The starting design is an antibody Fv that sits against a patch of helices and loops on its target, an HNH endonuclease from Hyphomicrobiales. All structures and binding effects described here are computed predictions, and none has been measured.

Target sequence: MPGTFRPKGAPSRKEQNREADDRRGSASKRGYNHRWSKARDTHLRRSPICIGCEAIGRTQAATVVDHVDPHHGDSAKFWDTSMWQSCCKWHHDSVKQQLEAMYAAGRIPLSELWLNSETAQRIATGLLG

Starting design: VH: QVQLQESGPGLVKPSETLSLTCTVSGFSIQGNTWHWVRQAPGKGLEWLGVINEFGFSEYNTPFTSRLTISVDTSKNQFSLKLSSVTAADTAVYYCARGNRWALDHWGQGTLVTVSS VL: EIVLTQSPDFQSVTPKEKVTITCRASQSIRTRLHWYQQKPDQSPKLLIKHATTLQSGIPSRFSGSGSGTDFTLTINSLEAEDAATYYCQQSETGRLTFGQGTKLEIK

In silico complex, binder last:
Amino acid sequence: MPGTFRPKGAPSRKEQNREADDRRGSASKRGYNHRWSKARDTHLRRSPICIGCEAIGRTQAATVVDHVDPHHGDSAKFWDTSMWQSCCKWHHDSVKQQLEAMYAAGRIPLSELWLNSETAQRIATGLLG
Amino acid sequence: QVQLQESGPGLVKPSETLSLTCTVSGFSIQGNTWHWVRQAPGKGLEWLGVINEFGFSEYNTPFTSRLTISVDTSKNQFSLKLSSVTAADTAVYYCARGNRWALDHWGQGTLVTVSS
Amino acid sequence: EIVLTQSPDFQSVTPKEKVTITCRASQSIRTRLHWYQQKPDQSPKLLIKHATTLQSGIPSRFSGSGSGTDFTLTINSLEAEDAATYYCQQSETGRLTFGQGTKLEIK
Repeated sequence: MPGTFRPKGAPSRKEQNREADDRRGSASKRGYNHRWSKARDTHLRRSPICIGCEAIGRTQAATVVDHVDPHHGDSAKFWDTSMWQSCCKWHHDSVKQQLEAMYAAGRIPLSELWLNSETAQRIATGLLG
Repeated sequence: QVQLQESGPGLVKPSETLSLTCTVSGFSIQGNTWHWVRQAPGKGLEWLGVINEFGFSEYNTPFTSRLTISVDTSKNQFSLKLSSVTAADTAVYYCARGNRWALDHWGQGTLVTVSS
Repeated sequence: EIVLTQSPDFQSVTPKEKVTITCRASQSIRTRLHWYQQKPDQSPKLLIKHATTLQSGIPSRFSGSGSGTDFTLTINSLEAEDAATYYCQQSETGRLTFGQGTKLEIK
């Protein structure tokens, strides 16, 4: 039961320590979530069109704020707004995923992780084909 | 056309708090990162910390207990407070704009002397 | 913390010569390395960003190269106005660090 079901807010002794840590972490997490939600909405209002779609001559509403530089838990990198890009879900899931795989393999530089890059455009037009 | 200007007292007594403000003109604080860097006389550049328009901040490790950076977007300003200063904190203090973490615009710097 | 070590600390150079300054990182920073020039009593000025990209308005005699841990700033045909202190700076992490600086003087 404890391993497969956990009543909302029900702690054990280890969970009481975790609950104390969670209260500190939860307040911080709620602050981060609220800050991110506001920042994401602000960025989408300032840049409402998928930059990948725009680069290939299409107009689609952006619904995602993508981090160009895979930050892997670095908060300062996460919050560098100059590396945020507005995109639609398709560009995020299809094109950016391929770019990140190529980048991790050392095949393209960081600058090509932008969805309006030459590499991004080639991938997008190839997929739409 | 982006201009950054540091302001604040040039003399601070030991154990007190150093307080500086950077006024940004020609550009909005939105969309960039904003940094404090200092340079002790005859020494190199030392990064102090960063803030963005959403209030996210990060500090250089030796300063985490005494440094606070804040932003006032309505005044297009960001500020530095360094508590419990000693003579070792005597330096020229620069504010700078970060663009993809390259510091592409700098204030002219202000000398702050910590002396009794 | 990522430490950047510059070489040399100081160099006295003749105009028109090619000058190289190196920056070595204590761990890989990929291409996240930037170069600054600081003349006496002036603020630093960005020269090169992301290892190789020349900042707008900087003369083409300046160039940058390198990746990983070893980086070079090159001044091809030094001018008298290039007498300054040069710094490298990494941004692999969100906690920036600078090299100790390299001072160039004109003979």

Binder residues carry the label VH or VL and are numbered sequentially along each chain, not by an antibody convention.

In CDR-H2, VH Phe54 rests against target Arg35, Ala39, Thr42, Trp79, Thr81 and Trp84, while VH Phe56 covers target Ser75, Ala76 and Trp79. VH Asn52 hydrogen-bonds to the backbone of that same Trp79, and VH Glu53 forms a salt bridge with target Arg46. From CDR-H1, VH Gln30 hydrogen-bonds to target Arg46, and the VH Gly31 backbone to target Thr81. In CDR-H3, VH Arg100 makes a backbone hydrogen bond to target Ser82 and lies against Met83 and Trp114, while VH Trp101 contacts target Ala76 and Lys77 and hydrogen-bonds to Asp80.

The VL contacts are mostly polar. VL Arg30 hydrogen-bonds to target Tyr103, and VL Arg32 pairs with target Asp69, close to the like charge of Lys77. VL Ser91 and VL Gly94 make backbone hydrogen bonds to target Lys77 and Asp74, respectively. Each candidate is built on the current lead and compared with it, beginning with this design.

Introducing VH Asn32→Ile and VH Asn99→Tyr leaves predicted affinity about unchanged. In CDR-H1, the isoleucine only grazes target Thr81, as the asparagine does. In CDR-H3, the tyrosine turns a marginal contact with target Ser82 into real packing, but the pair shows no net benefit. Neither replacement is kept.

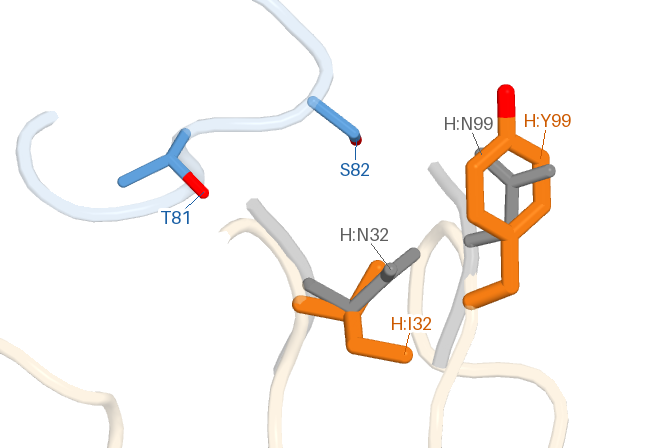
VH Asn32→Ile and VH Asn99→Tyr near target Thr81 and Ser82, with old side chains in gray, new ones in orange and target residues in blue. Only one of the repeated predictions is pictured each time, with dashes for its possible hydrogen bonds; only those that persist from model to model count as bonds in the text.

According to the prediction, the candidate with VH Asn99→Phe and VL Thr31→Glu binds better than the current lead. The phenylalanine settles against target Ser82. In CDR-L1, where threonine has no lasting contact, the longer glutamate reaches target Tyr103, lying against it and forming a hydrogen bond. VL Arg30 gives up its own bond to that tyrosine, and VH Glu58 gains contact with target Ala76. Either replacement could account for the gain, and both are carried forward.

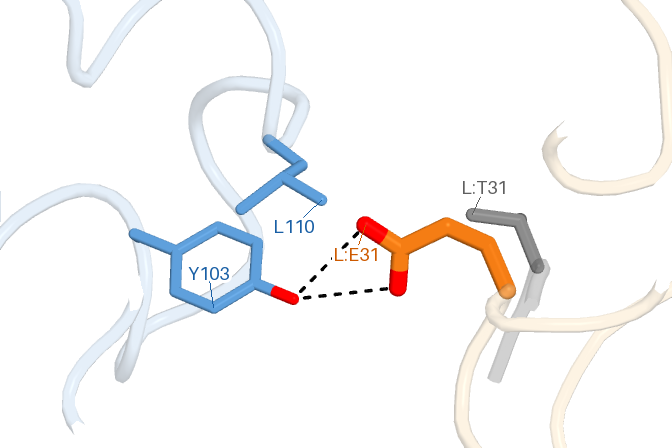
VL Thr31→Glu with target Tyr103 and Leu110.

For VH Gln30→Asp together with VH Thr33→Ser, the computed verdict is beneficial. The aspartate stays against target Arg46 and exchanges a neutral hydrogen bond for a salt bridge, a plausible source of the gain. The serine, one methyl group smaller than threonine, largely withdraws from target Asp80, and VH Trp101 trades contact with target Ala76 for Met83. The two CDR-H1 replacements are not tested separately, and both join the current lead.

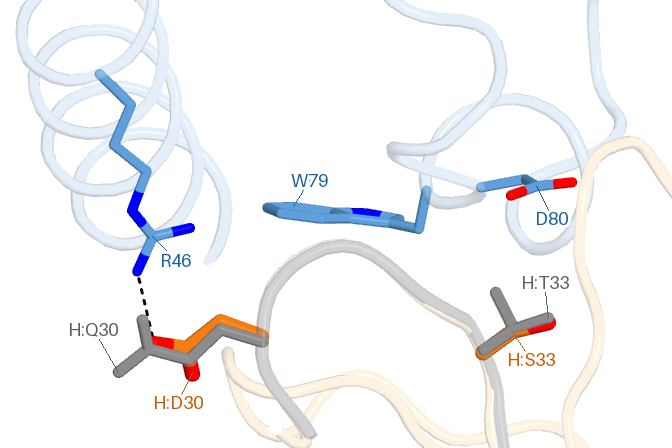
VH Gln30→Asp and VH Thr33→Ser with target Arg46, Trp79 and Asp80.

The modeled complex suggests that VH Phe56→Val with VL Arg30→Gly does not appreciably change binding. Valine keeps contact with target Trp79 and picks up Arg35, but leaves Ser75 and Ala76. Glycine makes no steady contact and removes a positive charge from beside target Lys77. The hydrogen bond to target Thr81 also passes from VH Gly31 to VH Glu53. These changes may cancel, or each may matter little, and the current lead stays as it is.

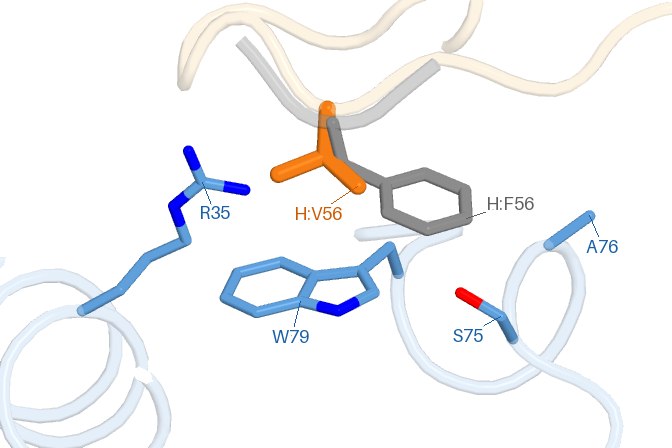
VH Phe56→Val with target Arg35, Ser75, Ala76 and Trp79.

Introducing VH Trp101→Asp alone increases predicted affinity. The tryptophan in CDR-H3 spreads over target Lys77, Asp80 and Met83, whereas the aspartate forms a salt bridge with Lys77. Because that lysine also lies near VL Arg32, a compensating negative charge is probably worth more here than a large ring. Elsewhere, VH Glu53 takes over from VH Gly31 at target Thr81, and VL His50 meets target Leu110. This candidate becomes the current lead.

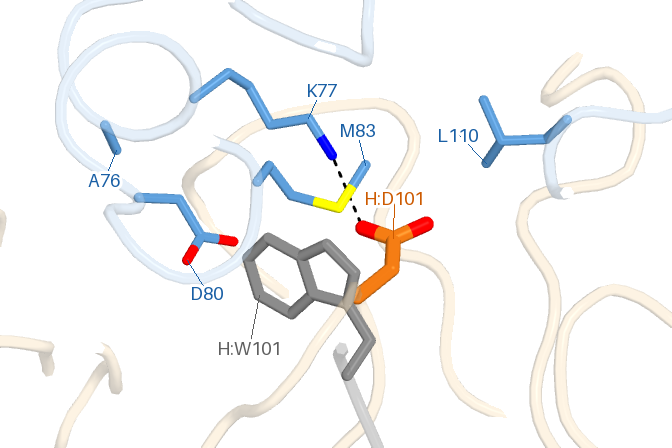
VH Trp101→Asp with target Ala76, Lys77, Asp80, Met83 and Leu110.

The VL Gly94→Tyr candidate is predicted to bind far worse than the current lead. The ring in CDR-L3 reaches target Ala76, but the backbone hydrogen bond to target Asp74 disappears. VH Glu58 loses target Ala76, and VH Glu53 loses target Thr81. Glycine needs little room and allows backbone angles that other residues resist, so a large side chain may crowd or reshape this loop. The glycine stays.

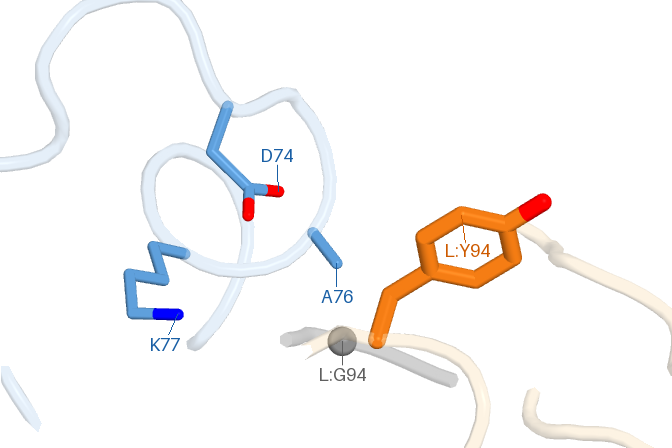
VL Gly94→Tyr with target Asp74, Ala76 and Lys77.

For VH Thr33's successor, the replacement VH Ser33→Lys is paired with VH Glu53→Tyr, and the computed verdict is strongly detrimental. In the current lead, the serine just brushes target Asp80, while the glutamate engages target Arg46 and Thr81. The candidate cannot be placed reliably on the target, so its contacts are unknown. Tyrosine cannot supply the salt bridge, and lysine may be too long for its site despite the nearby acid. Both replacements are dropped.

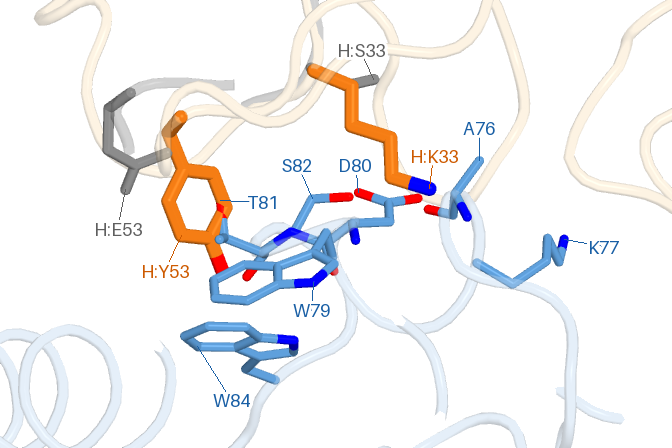
VH Ser33→Lys and VH Glu53→Tyr, overlaid on the earlier design's pose, near target Trp79, Asp80, Thr81 and Ser82.

Modeling suggests that VL Arg32→His with VL Gly94→Arg greatly loosens binding. In the current lead, VL Arg32 pairs with target Asp69, hydrogen-bonds to Tyr103 and leans on Leu110. No dependable binding geometry emerges for the candidate. A shorter, mostly neutral histidine is unlikely to do all those jobs, and arginine at VL 94 would bring bulk where tyrosine has already fared badly. The current lead is retained.

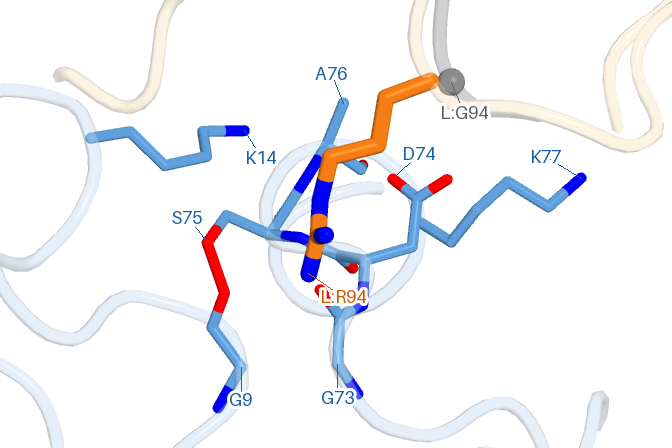
VL Gly94→Arg, overlaid on the earlier design's pose, near target Gly73, Asp74, Ser75, Ala76 and Lys77.

Introducing VH Ser33→Tyr and VH Asn52→Ser sharply decreases predicted affinity. The resulting complex is too uncertain to show new contacts. A tyrosine may not fit where serine sits beside target Asp80, and a serine at VH 52 may be too short to keep the asparagine's hydrogen bond to the target Trp79 backbone. Either could explain the loss, and neither is kept.

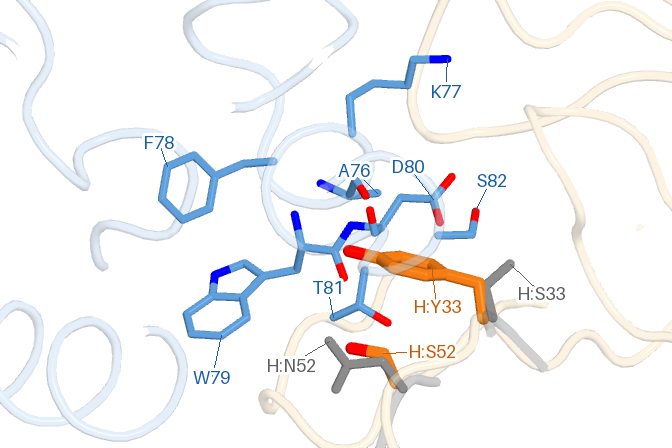
VH Ser33→Tyr and VH Asn52→Ser, overlaid on the earlier design's pose, along target Ala76 to Ser82.

According to the prediction, the VH Phe99→Tyr candidate binds about as well as the current lead. Both rings rest against target Ser82, so the added hydroxyl appears to be tolerated without contributing much. Phenylalanine remains in place.

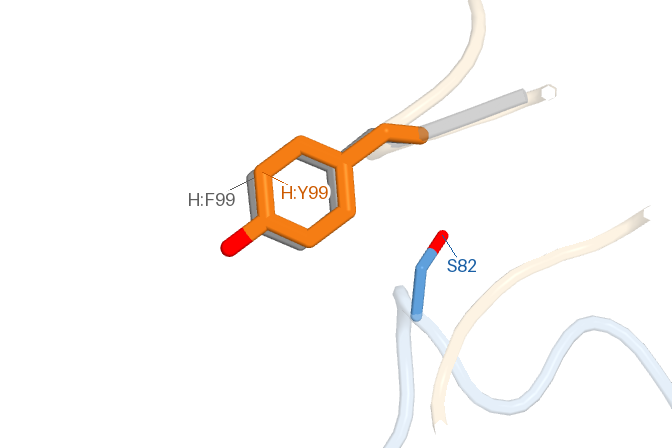
VH Phe99→Tyr beside target Ser82.

Combining VH Arg100→Val with VL Arg32→Leu is computed to be highly detrimental. In the current lead, VH Arg100 lies along target Ser82, Met83 and Trp114, and VL Arg32 spans target Asp69, Tyr103 and Leu110. The candidate has no trustworthy placement to compare with this. Arginine offers length and packing surface as well as charge, so the shorter hydrophobic residues probably lose reach, and leucine cannot pair with target Asp69. Both arginines stay, although their separate contributions are unresolved.

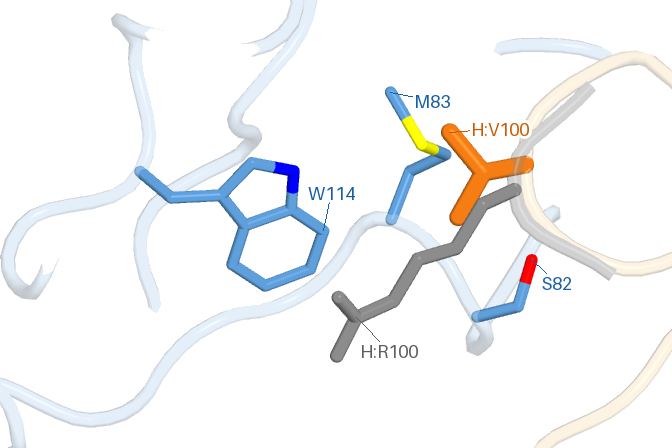
VH Arg100→Val, overlaid on the earlier design's pose, with target Ser82, Met83 and Trp114.

The model suggests that VH Ser33→Trp with VL Arg32→Phe loosens binding severely. Again, the new contacts cannot be read with confidence. Phenylalanine has neither the charge for target Asp69 nor a side-chain donor for target Tyr103, and tryptophan may crowd the region near target Asp80. Large residues at VH 33 repeatedly accompany large losses, but always with a second replacement, so a size limit remains an inference. The candidate is set aside.

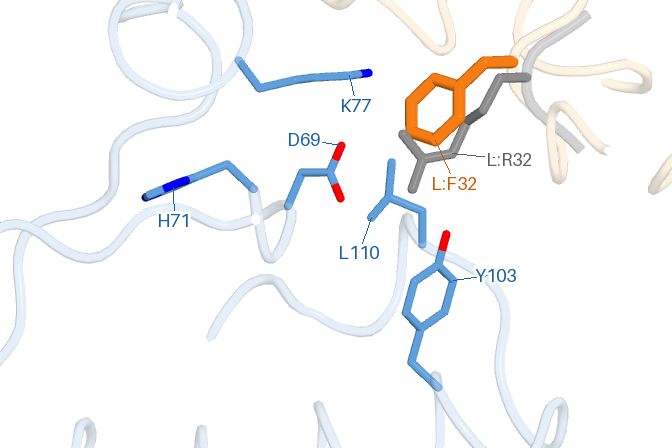
VL Arg32→Phe with target Asp69, His71, Lys77, Tyr103 and Leu110.

Introducing VH Phe99→Pro greatly decreases predicted affinity. Proline only skims target Asp80 and Ser82, and the neighboring VH Arg100 loses its backbone hydrogen bond to Ser82. VH Glu53 also parts from target Thr81, while VL Arg30 gains a salt bridge with target Asp69 but sits near the like charge of Lys77. Proline restricts the backbone, so it probably distorts CDR-H3 as well as removing the aromatic contact. It is not carried forward.

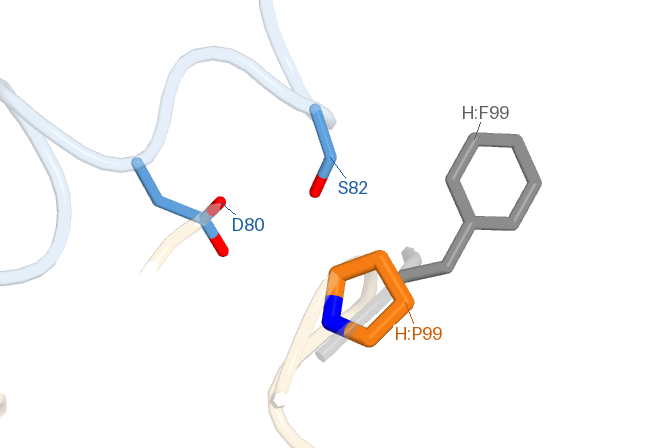
VH Phe99→Pro with target Asp80 and Ser82.

The candidate with VH Asp30→Ala and VL Glu31→Asp is predicted to bind worse than the current lead. Alanine forfeits the salt bridge to target Arg46 and hardly reaches that residue. At VL 31, aspartate keeps the charge but is one methylene shorter, and it loses the hydrogen bond to target Tyr103, making only glancing contact there and at Pro109 and Leu110. VH Glu53 loses target Thr81, and a new salt bridge from VL Arg30 to target Asp69 does not make up the difference. Neither replacement is adopted.

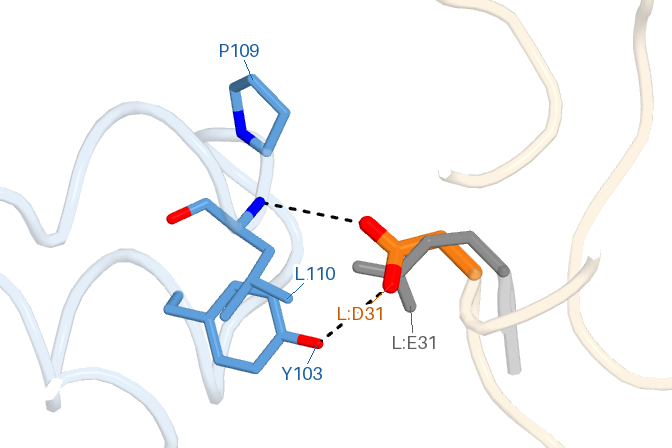
VL Glu31→Asp with target Tyr103, Pro109 and Leu110.

For VL Gly94→Thr, the computed verdict is strongly detrimental. The local contacts do not explain this, since threonine keeps the backbone hydrogen bond to target Asp74, adds a further bond to it and touches target Ala76. VL Arg30 also gains a salt bridge with target Asp69. The losses lie elsewhere, with VH Glu53 leaving target Thr81 and VH Phe54 leaving target Trp84. As with tyrosine, a side chain at VL 94 may shift how the whole Fv sits. The current lead keeps its glycine.

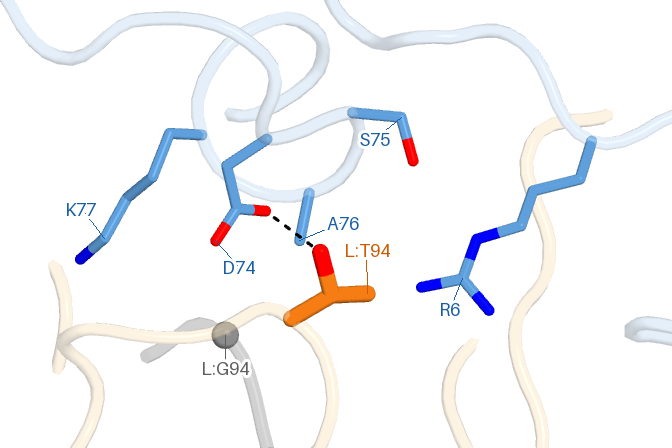
VL Gly94→Thr with target Arg6, Asp74, Ser75, Ala76 and Lys77.

The best design overall carries VH Gln30→Asp, VH Thr33→Ser, VH Asn99→Phe, VH Trp101→Asp and VL Thr31→Glu. It is predicted to bind far better than the starting design, and its interface is modeled with confidence.

Final design: VH: QVQLQESGPGLVKPSETLSLTCTVSGFSIDGNSWHWVRQAPGKGLEWLGVINEFGFSEYNTPFTSRLTISVDTSKNQFSLKLSSVTAADTAVYYCARGFRDALDHWGQGTLVTVSS VL: EIVLTQSPDFQSVTPKEKVTITCRASQSIRERLHWYQQKPDQSPKLLIKHATTLQSGIPSRFSGSGSGTDFTLTINSLEAEDAATYYCQQSETGRLTFGQGTKLEIK

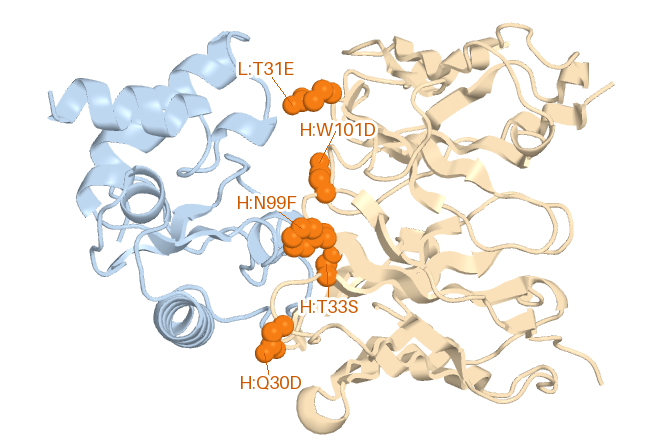
The whole final complex, with the target in pale blue, the binder in pale orange and side chains that differ from the start as orange spheres.

Against this target, the predictions favor matched charges around an aromatic patch. The clearest case is aspartate at VH 101 facing target Lys77, a gain seen with that replacement alone. Paired replacements support acids at VH 30 and VH 53 for target Arg46, arginine at VL 32 for target Asp69, and a glutamate at VL 31 long enough to reach target Tyr103. VH Phe54, never varied, supplies broad packing around target Trp79 and Trp84. VH Asn52 holds the target Trp79 backbone, and the long VH Arg100 covers target Ser82, Met83 and Trp114. Either phenylalanine or tyrosine serves at VH 99, and VH 56 accepts valine, at least alongside glycine at VL 30.

The predictions disfavor replacing VL Gly94, even when the new residue adds contacts, and putting proline at VH 99. Less directly, they argue for keeping VH 33 small and against shortening or neutralizing the side chains that hold target Arg46, Asp69 and Tyr103.